Designing a minibinder against an Ltp family lipoprotein

An arginine stands out among the methionines and tyrosines at the binding site of this target, an Ltp family lipoprotein. The binder is a 94-residue miniprotein, and each trial mutates the best design so far and is compared with it. Every structure and every change in binding described here is computed, not measured.

Target sequence: MKKGLKVFLTAAIVLSAVACSTTSDEETKTKETKEKIVETKEDTSVPKEYRNALHKAENYSKMMHMSKQRIYDQLTSEYGEKFTPEEAQYAIDNIKGDYLEAALKSAKNYQETMSMSKDAIYDQLTSEYGEKFTAEEAQYAIDNLDE

Starting binder sequence: DEDELKFIFDLKDGKKAFIWISASEEDEEDQYVRVYVKRDGKIFNITYAENFDLEKAFKERLKDELSEEDVEELVKLVKENKGDPDDFAKLFDE

Folding the sequences together gives this model.
């Protein structure tokens, strides 16, 4: 691999810094975003750490289209979110989203960005090195891909 | 809108790694990064958050597929922006 040393990989690392540089951005963001979109109905009978894990799990499912197993691994990783197994289990069992829909969106992403065949996408969705969806979830995704 | 970077790297074993990096920037959400590594027809998906140790995540996800040396070089290349974006489409034309 040649020495690119260009903005693209720095941009990946800098994407984290770009998020930080949002503070140097003009405040096009609505400053009163403060609570209009945060209408979470938190069940305070559930400990805070469990609720935090659930919030993260919903983000991983909704924004990254991750499977139940991958979310659990991400939540419990000592090098990542560091939730306990109990908190992570609660989270993956209680997301509002639908793991079938996450599988479909993940499949669409592979089809659209990598031009993969349906058979290759199925293998990718179920593989341990890939998305770790169940066979049922992967089949649902394949059956519902756009033509 | 999503920021997206795509790279192709040649690993020390003479094979290629495709790196697709996509970051979520929806308003006040955390920054999530998808990193895909293509090798030998397999595509490994590593999700990276800002507080996530990328090197350890790569080692954990790829330990059975790549040598530790290749994983370390891949991590270094990702962090050092050593890809060539102009060759990206050619990887998927196979």
């Amino acid at each position: 691999m040649k020495k690119g040393l260009k903005v693209f990989l720095t941009a990946a690392i800098v994407l984290s810094a770009v998020a930080c540089s949002t503070t140097s951005d003009e405040e096009t963001k609505t400053k009163e975003t403060k609570e209009k979109i945060v209408e979470t109905k938190e069940d305070t009978s559930v400990p805070k750490e469990y609720r935090n894990a659930l919030h993260k799990a919903e983000n991983y499912s909704k924004m990254m289209h991750m499977s139940k197993q991958r979310i659990y691994d991400q939540l419990t990783s000592e090098y990542g979110e560091k939730f306990t197994p109990e908190e992570a289990q609660y989270a993956i069992d209680n997301i509002k989203g639908d793991y079938l829909e996450a599988a479909l969106k993940s499949a669409k992403n592979y089809q659209e960005t990598m031009s993969m065949s349906k058979d290759a996408i199925y293998d990718q969705l179920t593989s341990e090195y890939g998305e770790k969806f169940t066979a049922e979830e992967a089949q649902y995704a394949i059956d519902n891909l756009d033509e | 809108d999503e920021d997206e970077l795509k790279f192709i790297f040649d690993l020390k074993d003479g094979k290629k790694a495709f790196i697709w990096i996509s970051a979520s920037e929806e308003d006040e959400e955390d920054q999530y990064v998808r990193v895909y590594v293509k090798r030998d027809g397999k595509i490994f998906n590593i999700t990276y958050a800002e507080n996530f140790d990328l090197e350890k995540a790569f080692k954990e996800r790829l330990k059975d597929e790549l040598s530790e040396e290749d994983v370390e070089e891949l991590v270094k290349l990702v962090k050092e922006n050593k890809g060539d974006p102009d060759d990206f489409a050619k990887l998927f034309d196979e």

Problem 1. Will asparagine 45 to aspartate with lysine 82 to phenylalanine let the binder engage the target more strongly?

Solution. No, less strongly, by prediction. Binder Asn45, on strand 4, hydrogen-bonds to target Arg70, Tyr129 and Glu131, while loop residue Lys82 has no steady contact. The variant has no reliable pose. Aspartate may repel target Glu131, though neither mutation is tested alone.

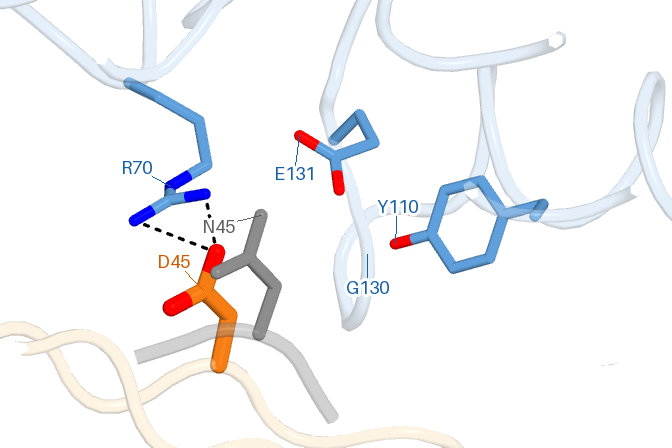
Asparagine 45 to aspartate near target Arg70 and Glu131, with the old side chain gray, the new one orange and target residues blue. In every panel, a dashed line is a polar contact in that particular model; the text follows the consensus of the predictions, so the two can differ.

Problem 2. Describe the change in predicted affinity from glutamate 29 to tyrosine, arginine 34 to aspartate, glycine 83 to phenylalanine and phenylalanine 92 to valine.

Solution. Predicted affinity falls, and the binder cannot be placed with confidence. Its Arg34, on strand 3, originally bonds to the target Met63 backbone and touches Met64, and its loop residue Phe92 rests on target Met114. Shorter replacements may forfeit these contacts. Binder positions 29 and 83 had no steady ones.

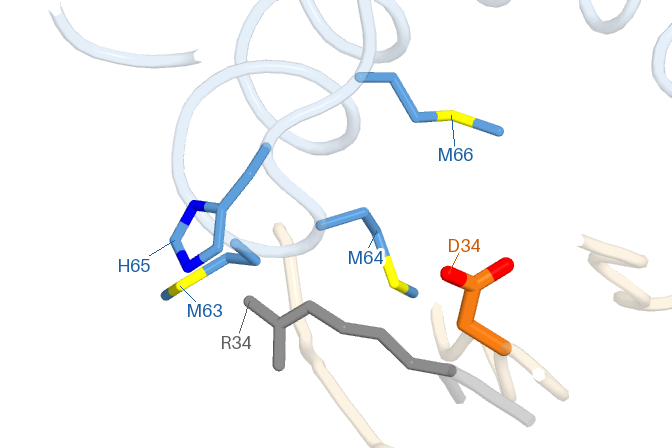
Arginine 34 to aspartate beside target Met63 and Met64.

Problem 3. Is a variant with phenylalanine 7 to leucine, arginine 34 to leucine, isoleucine 46 to valine and glycine 83 to leucine predicted to outperform the best design so far?

Solution. No, it underperforms, with no dependable pose. Leucine cannot make the side-chain hydrogen bond of binder Arg34, but replacing the flexible loop glycine could also strain the fold. Binder Ile46 only grazed target Arg70, and Phe7 had no steady partner.

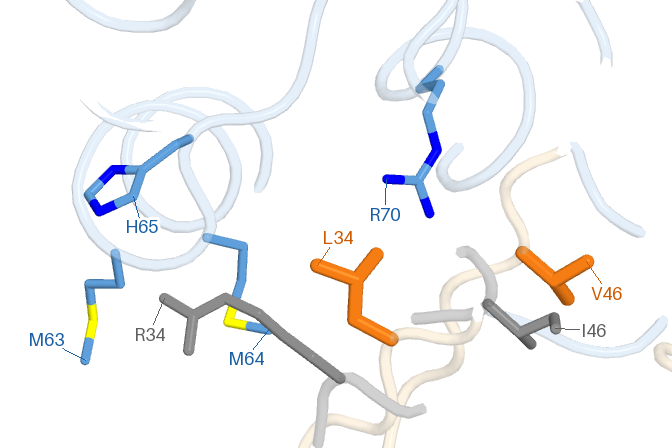
Arginine 34 to leucine and isoleucine 46 to valine, laid onto the earlier pose, near target Met63, Met64 and Arg70.

Problem 4. If the binder carried glutamate 50 to valine, would its predicted binding get stronger?

Solution. No, it would stay about the same. This loop position goes from no steady contact to packing on target Phe8 and Ala12, and the pose shifts. New hydrophobic contacts do not guarantee a gain.

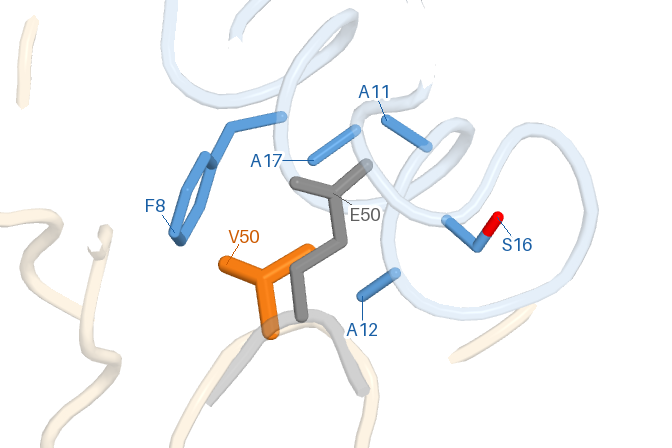
Glutamate 50 to valine near target Phe8 and Ala12, with the old binder laid onto the new pose.

Problem 5. Would dropping the variant with glutamate 80 to lysine and asparagine 81 to glutamine mean missing a better binder?

Solution. No, drop it; predicted binding declines. Both sit on binder helix 2, where Asn81 touches target Lys6 and Glu80 has no steady partner. No convincing pose emerges, and the contacts do not show why.

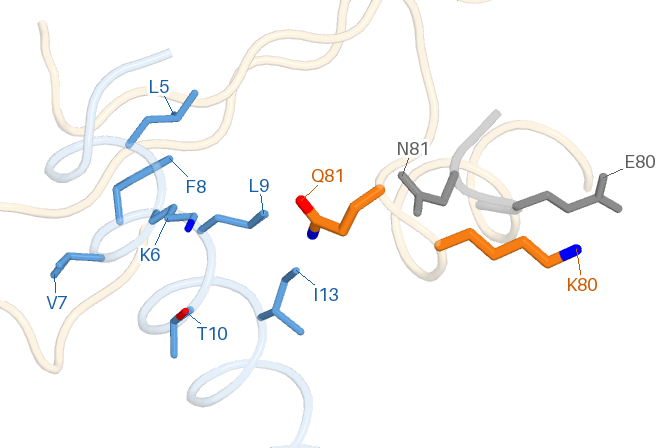
Asparagine 81 to glutamine and glutamate 80 to lysine near target Lys6 and Leu9.

Problem 6. Will phenylalanine 18 to proline let the binder engage the target more strongly?

Solution. No, about as strongly, in the model. The pose moves, but neither residue makes steady contact from this spot on strand 2. Proline often disrupts strands, yet seems tolerated here.

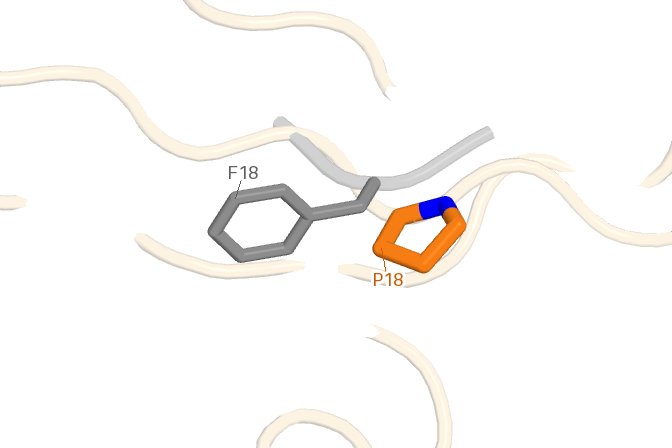
Phenylalanine 18 to proline, with the old binder laid onto the new pose and no target residue close enough to draw.

Problem 7. Describe the change in predicted affinity from tyrosine 36 to leucine with phenylalanine 52 to methionine.

Solution. Predicted affinity rises, and both mutations are carried forward. On strand 3, Leu36 keeps the tyrosine's packing on target Tyr110 and Met114. In a binder loop, Phe52 only brushed target Tyr79, whereas Met52 lies against target Gln74 and Gly80, perhaps because a flexible chain fits better. As the pose shifts, binder Thr47 gains a backbone bond to target Gln74, and binder Asn45 loses its bond to target Tyr129. The credit cannot be divided.

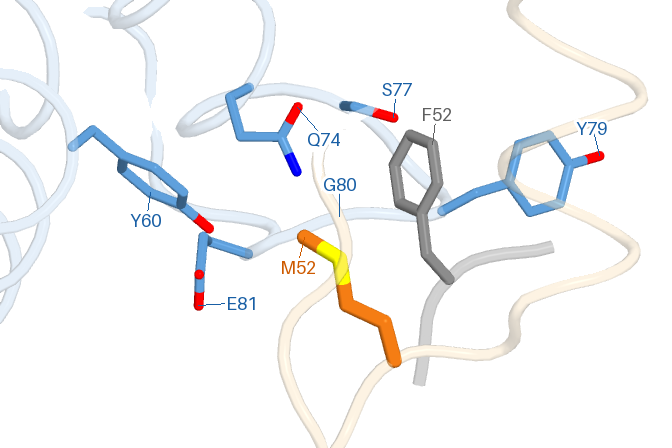
Phenylalanine 52 to methionine near target Gln74, Tyr79 and Gly80.

Problem 8. Is a variant with glutamate 26 to glutamine and glutamate 29 to valine predicted to outperform the best design so far?

Solution. No, they perform alike. Binder Gln26, on strand 2, gains a faint touch on target Met63, while position 29, on strand 3, loses one on target Lys34. Neither negative charge appears essential.

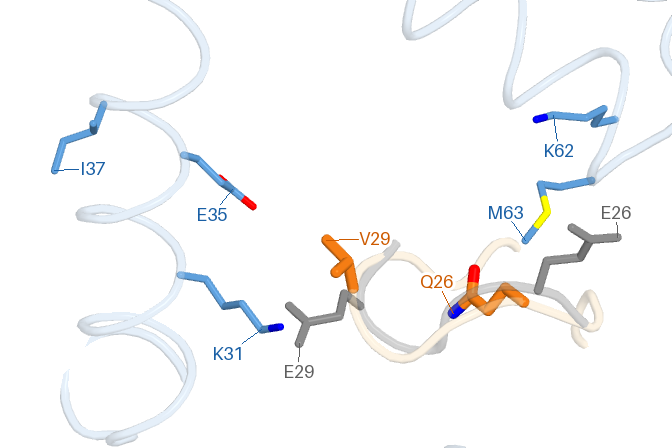
Glutamate 26 to glutamine and glutamate 29 to valine near target Lys62 and Met63.

Problem 9. If the binder carried alanine 57 to valine, would its predicted binding get stronger?

Solution. Yes, it would get stronger, and the mutation is kept. From binder helix 1, alanine scarcely reaches target Tyr79, but valine packs against it. The extra methyl groups plausibly fill a gap beside the ring. The pose also adjusts, bringing binder Met52 against target Glu81.

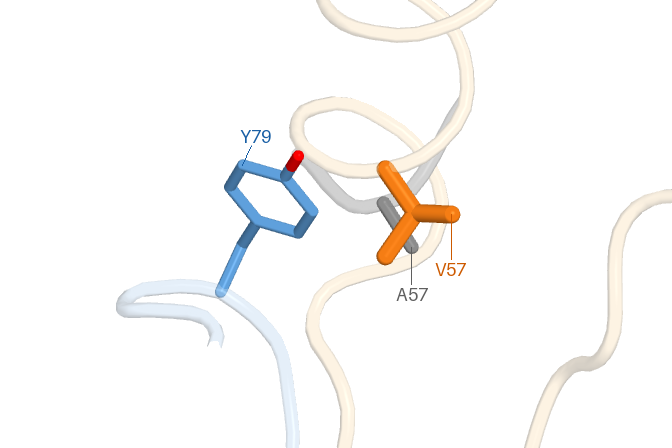
Alanine 57 to valine beside target Tyr79.

Problem 10. Would dropping tyrosine 32 to phenylalanine from the panel mean missing a better binder?

Solution. No, it is predicted to bind about the same. This strand 3 residue loses its hydrogen bond to target Asn59 but still packs on target Asn59, Tyr60, Met63 and Met64. The ring seems to matter more than the hydroxyl.

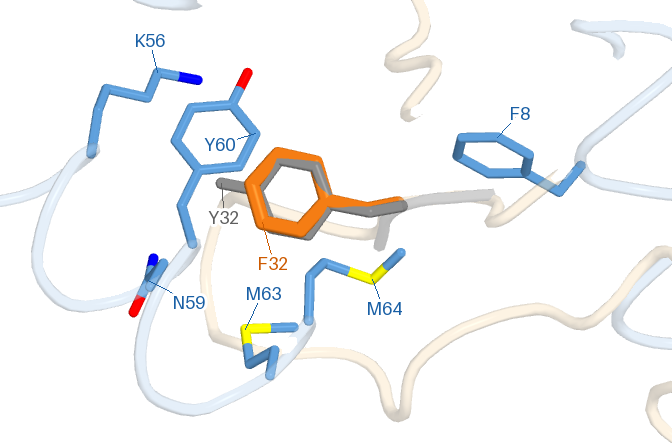
Tyrosine 32 to phenylalanine among target Asn59, Tyr60, Met63 and Met64.

Problem 11. Will glutamate 4 to valine, valine 33 to methionine, methionine 52 to glutamine and lysine 56 to glycine let the binder engage the target more strongly?

Solution. Yes, more strongly, by prediction, and all four are retained. Loop residue Val4 packs on target Thr113, which glutamate only grazed. The amide of binder Gln52 hydrogen-bonds to target Tyr60, Gln74 and Glu81, where methionine offered only packing. Position 33, on strand 3, remains marginal, and Gly56, on helix 1, gives up most of the lysine's contact with target Tyr79. The gain belongs to the set.

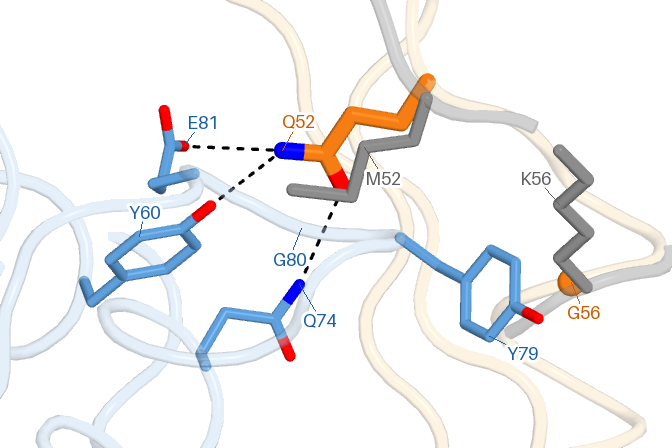
Methionine 52 to glutamine and lysine 56 to glycine near target Tyr60, Gln74, Tyr79 and Glu81, with the old binder laid onto the new pose.

Problem 12. Describe the change in predicted affinity from asparagine 45 to serine.

Solution. Predicted affinity holds steady. Serine keeps the bonds to target Arg70 and Glu131, adds a side-chain bond to that arginine and restores backbone pairing with target Tyr129. Binder Trp20, however, slips off target Thr113. Either small, neutral, polar residue appears to suit this spot between opposite charges.

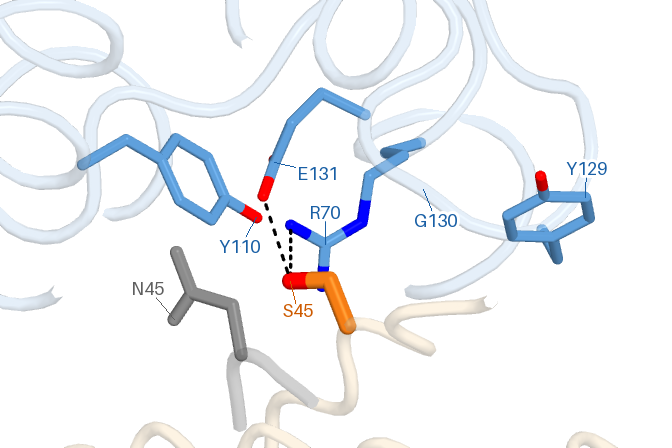
Asparagine 45 to serine near target Arg70, Tyr129 and Glu131.

Problem 13. Is a variant with lysine 6 to tryptophan, lysine 16 to arginine, arginine 34 to isoleucine and valine 57 to alanine predicted to outperform the best design so far?

Solution. No, it underperforms by a wide margin. Binder Ala57 largely loses target Tyr79, undoing an earlier gain, and binder Tyr32 leaves target Met63. Binder Ile34 still packs on target Met64, Trp6 on strand 1 only skims target Thr113, and position 16 makes no steady contact. The reversion probably contributes, but may not explain the whole drop.

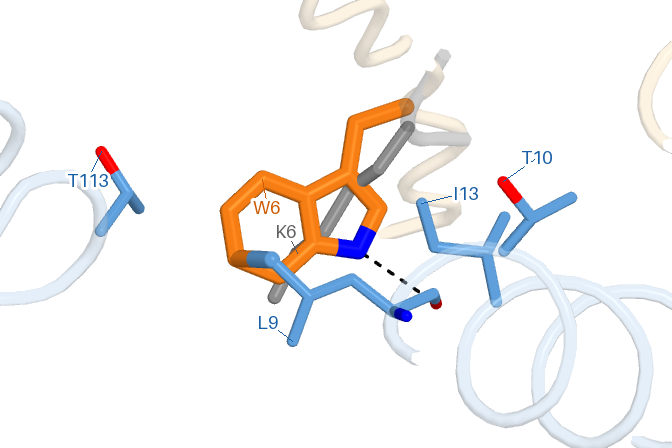
Lysine 6 to tryptophan near target Thr113, with the old binder laid onto the new pose.

Problem 14. If the binder carried tryptophan 20 to tyrosine, would its predicted binding get stronger?

Solution. No, it would stay about the same. From strand 2, both rings rest on target Thr113 and Met114, suggesting that the smaller aromatic covers this patch adequately.

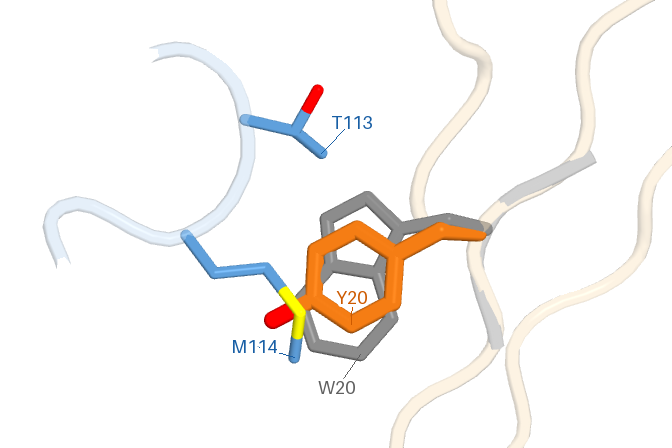
Tryptophan 20 to tyrosine beside target Thr113 and Met114, with the old binder laid onto the new pose.

Problem 15. Would dropping isoleucine 43 to leucine from the panel mean missing a better binder?

Solution. No, drop it; predicted binding declines. On strand 4, leucine retains target Met114 and Gln124, including the backbone bond to the latter, but trades target Met116 for Tyr110. Binder Trp20 also loses target Thr113. Since the two side chains are isomers, shape is the likely cause, and isoleucine's branching also favors strands.

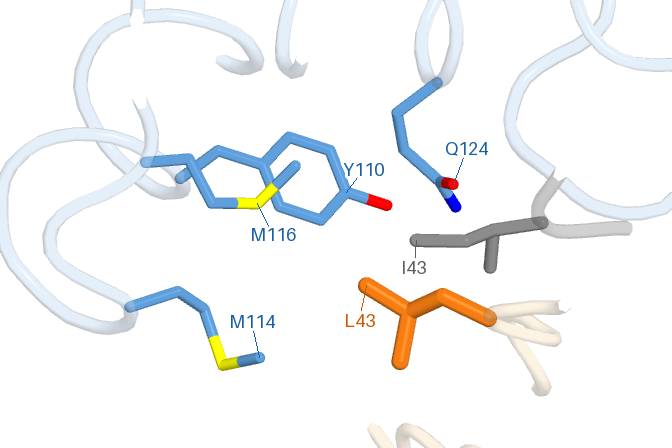
Isoleucine 43 to leucine among target Tyr110, Met114, Met116 and Gln124.

Problem 16. Will aspartate 3 to glutamate, phenylalanine 44 to tyrosine, valine 57 to alanine and glutamate 60 to lysine let the binder engage the target more strongly?

Solution. No, less strongly, in the model. On helix 1, Ala57 again falls short of target Tyr79, and Lys60 touches that ring but lacks the glutamate's hydrogen bond to target Ser77. These losses are plausible causes, though not isolated. Binder Tyr44, on strand 4, keeps the packing on target Tyr129, while loop position 3 loses only a glancing contact.

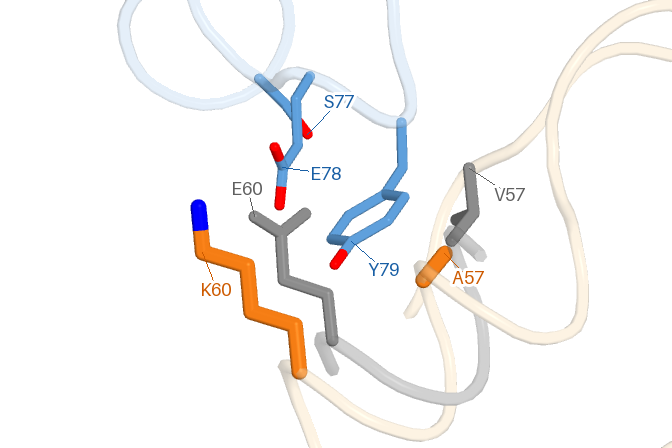
Glutamate 60 to lysine and valine 57 to alanine near target Ser77 and Tyr79.

Problem 17. Describe the change in predicted affinity from phenylalanine 7 to tyrosine, glutamate 26 to asparagine, asparagine 45 to serine and glutamine 52 to methionine.

Solution. Predicted affinity rises, and all four are carried forward. Binder Asn26 bonds to target Asn59 and packs on target Met63, where glutamate had no steady contact. Binder Ser45 repeats the bonding that was neutral on its own, and Tyr7, on strand 1, remains unengaged. Binder Met52 exchanges hydrogen bonds for packing on target Gln74, Gly80 and Glu81, while the shifted pose lets binder Asp53 pair backbones with target Tyr79. No single mutation can claim the gain.

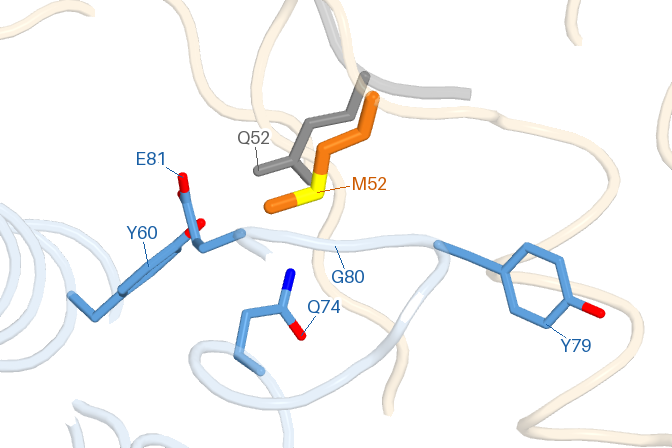
Glutamine 52 to methionine near target Gln74, Gly80 and Glu81.

Problem 18. Is a variant with valine 4 to arginine and serine 24 to lysine predicted to outperform the best design so far?

Solution. No, it underperforms severely. Binder Arg4 still touches target Thr113, but position 24, on strand 2, moves from grazing target Met63 and Met64 to packing on target Asn109. Binder Tyr32, Arg34 and Ile43 lose their packing on target Tyr60, Met64 and Met114, respectively. The long, charged replacements may push the binder out of register.

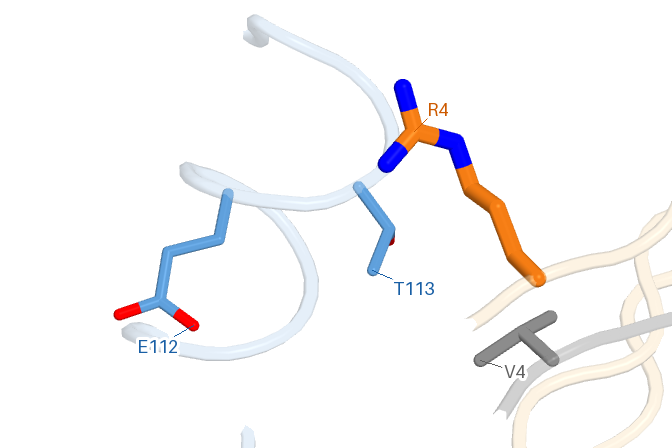
Valine 4 to arginine near target Glu112 and Thr113.

The best design overall comes from trial 17. It is predicted to bind far better than the start, with a confidently modelled interface.

Final binder sequence: DEDVLKYIFDLKDGKKAFIWISASENDEEDQYMRVLVKRDGKIFSITYAENMDLEGVFKERLKDELSEEDVEELVKLVKENKGDPDDFAKLFDE

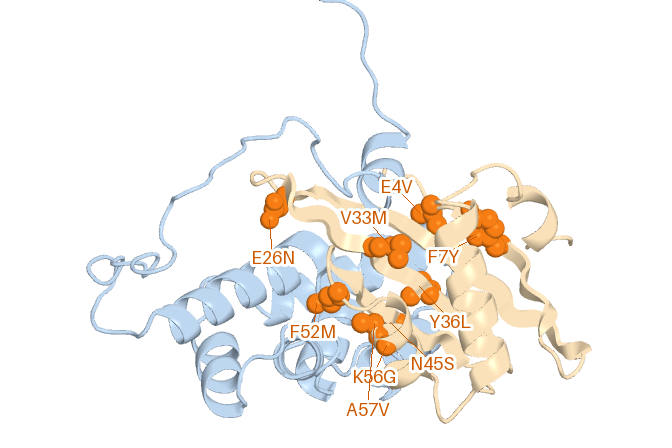
The final complex, with the target pale blue, the binder pale orange and side chains that differ from the start as orange spheres.

The predictions favor a binder whose strand 4 carries the center of the interface: isoleucine at 43 against target Met114, Met116 and Gln124, an aromatic at 44 on target Tyr129, serine or asparagine at 45 between target Arg70 and Glu131, and threonine at 47 bonding to target Arg70. They also favor aromatic rings at binder position 32, over target Tyr60 and Met64, and at 20, over target Thr113 and Met114.

Around target Tyr79, valine at binder position 57 is the clearest single gain, with Glu60 bonding to target Ser77 nearby. Methionine and glutamine at binder position 52 both appear in improved designs, as do Val4, Asn26 and Leu36, though never in isolation. Binder Arg34, which finally forms a salt bridge with target Glu131, seems worth keeping, since every variant replacing it fares worse, always alongside other mutations.

The predictions argue against leucine at binder position 43 and alanine at 57. Less certainly, because they come only in combinations, they also discourage aspartate at 45, lysine at 60 and long, positively charged side chains at 4 and 24.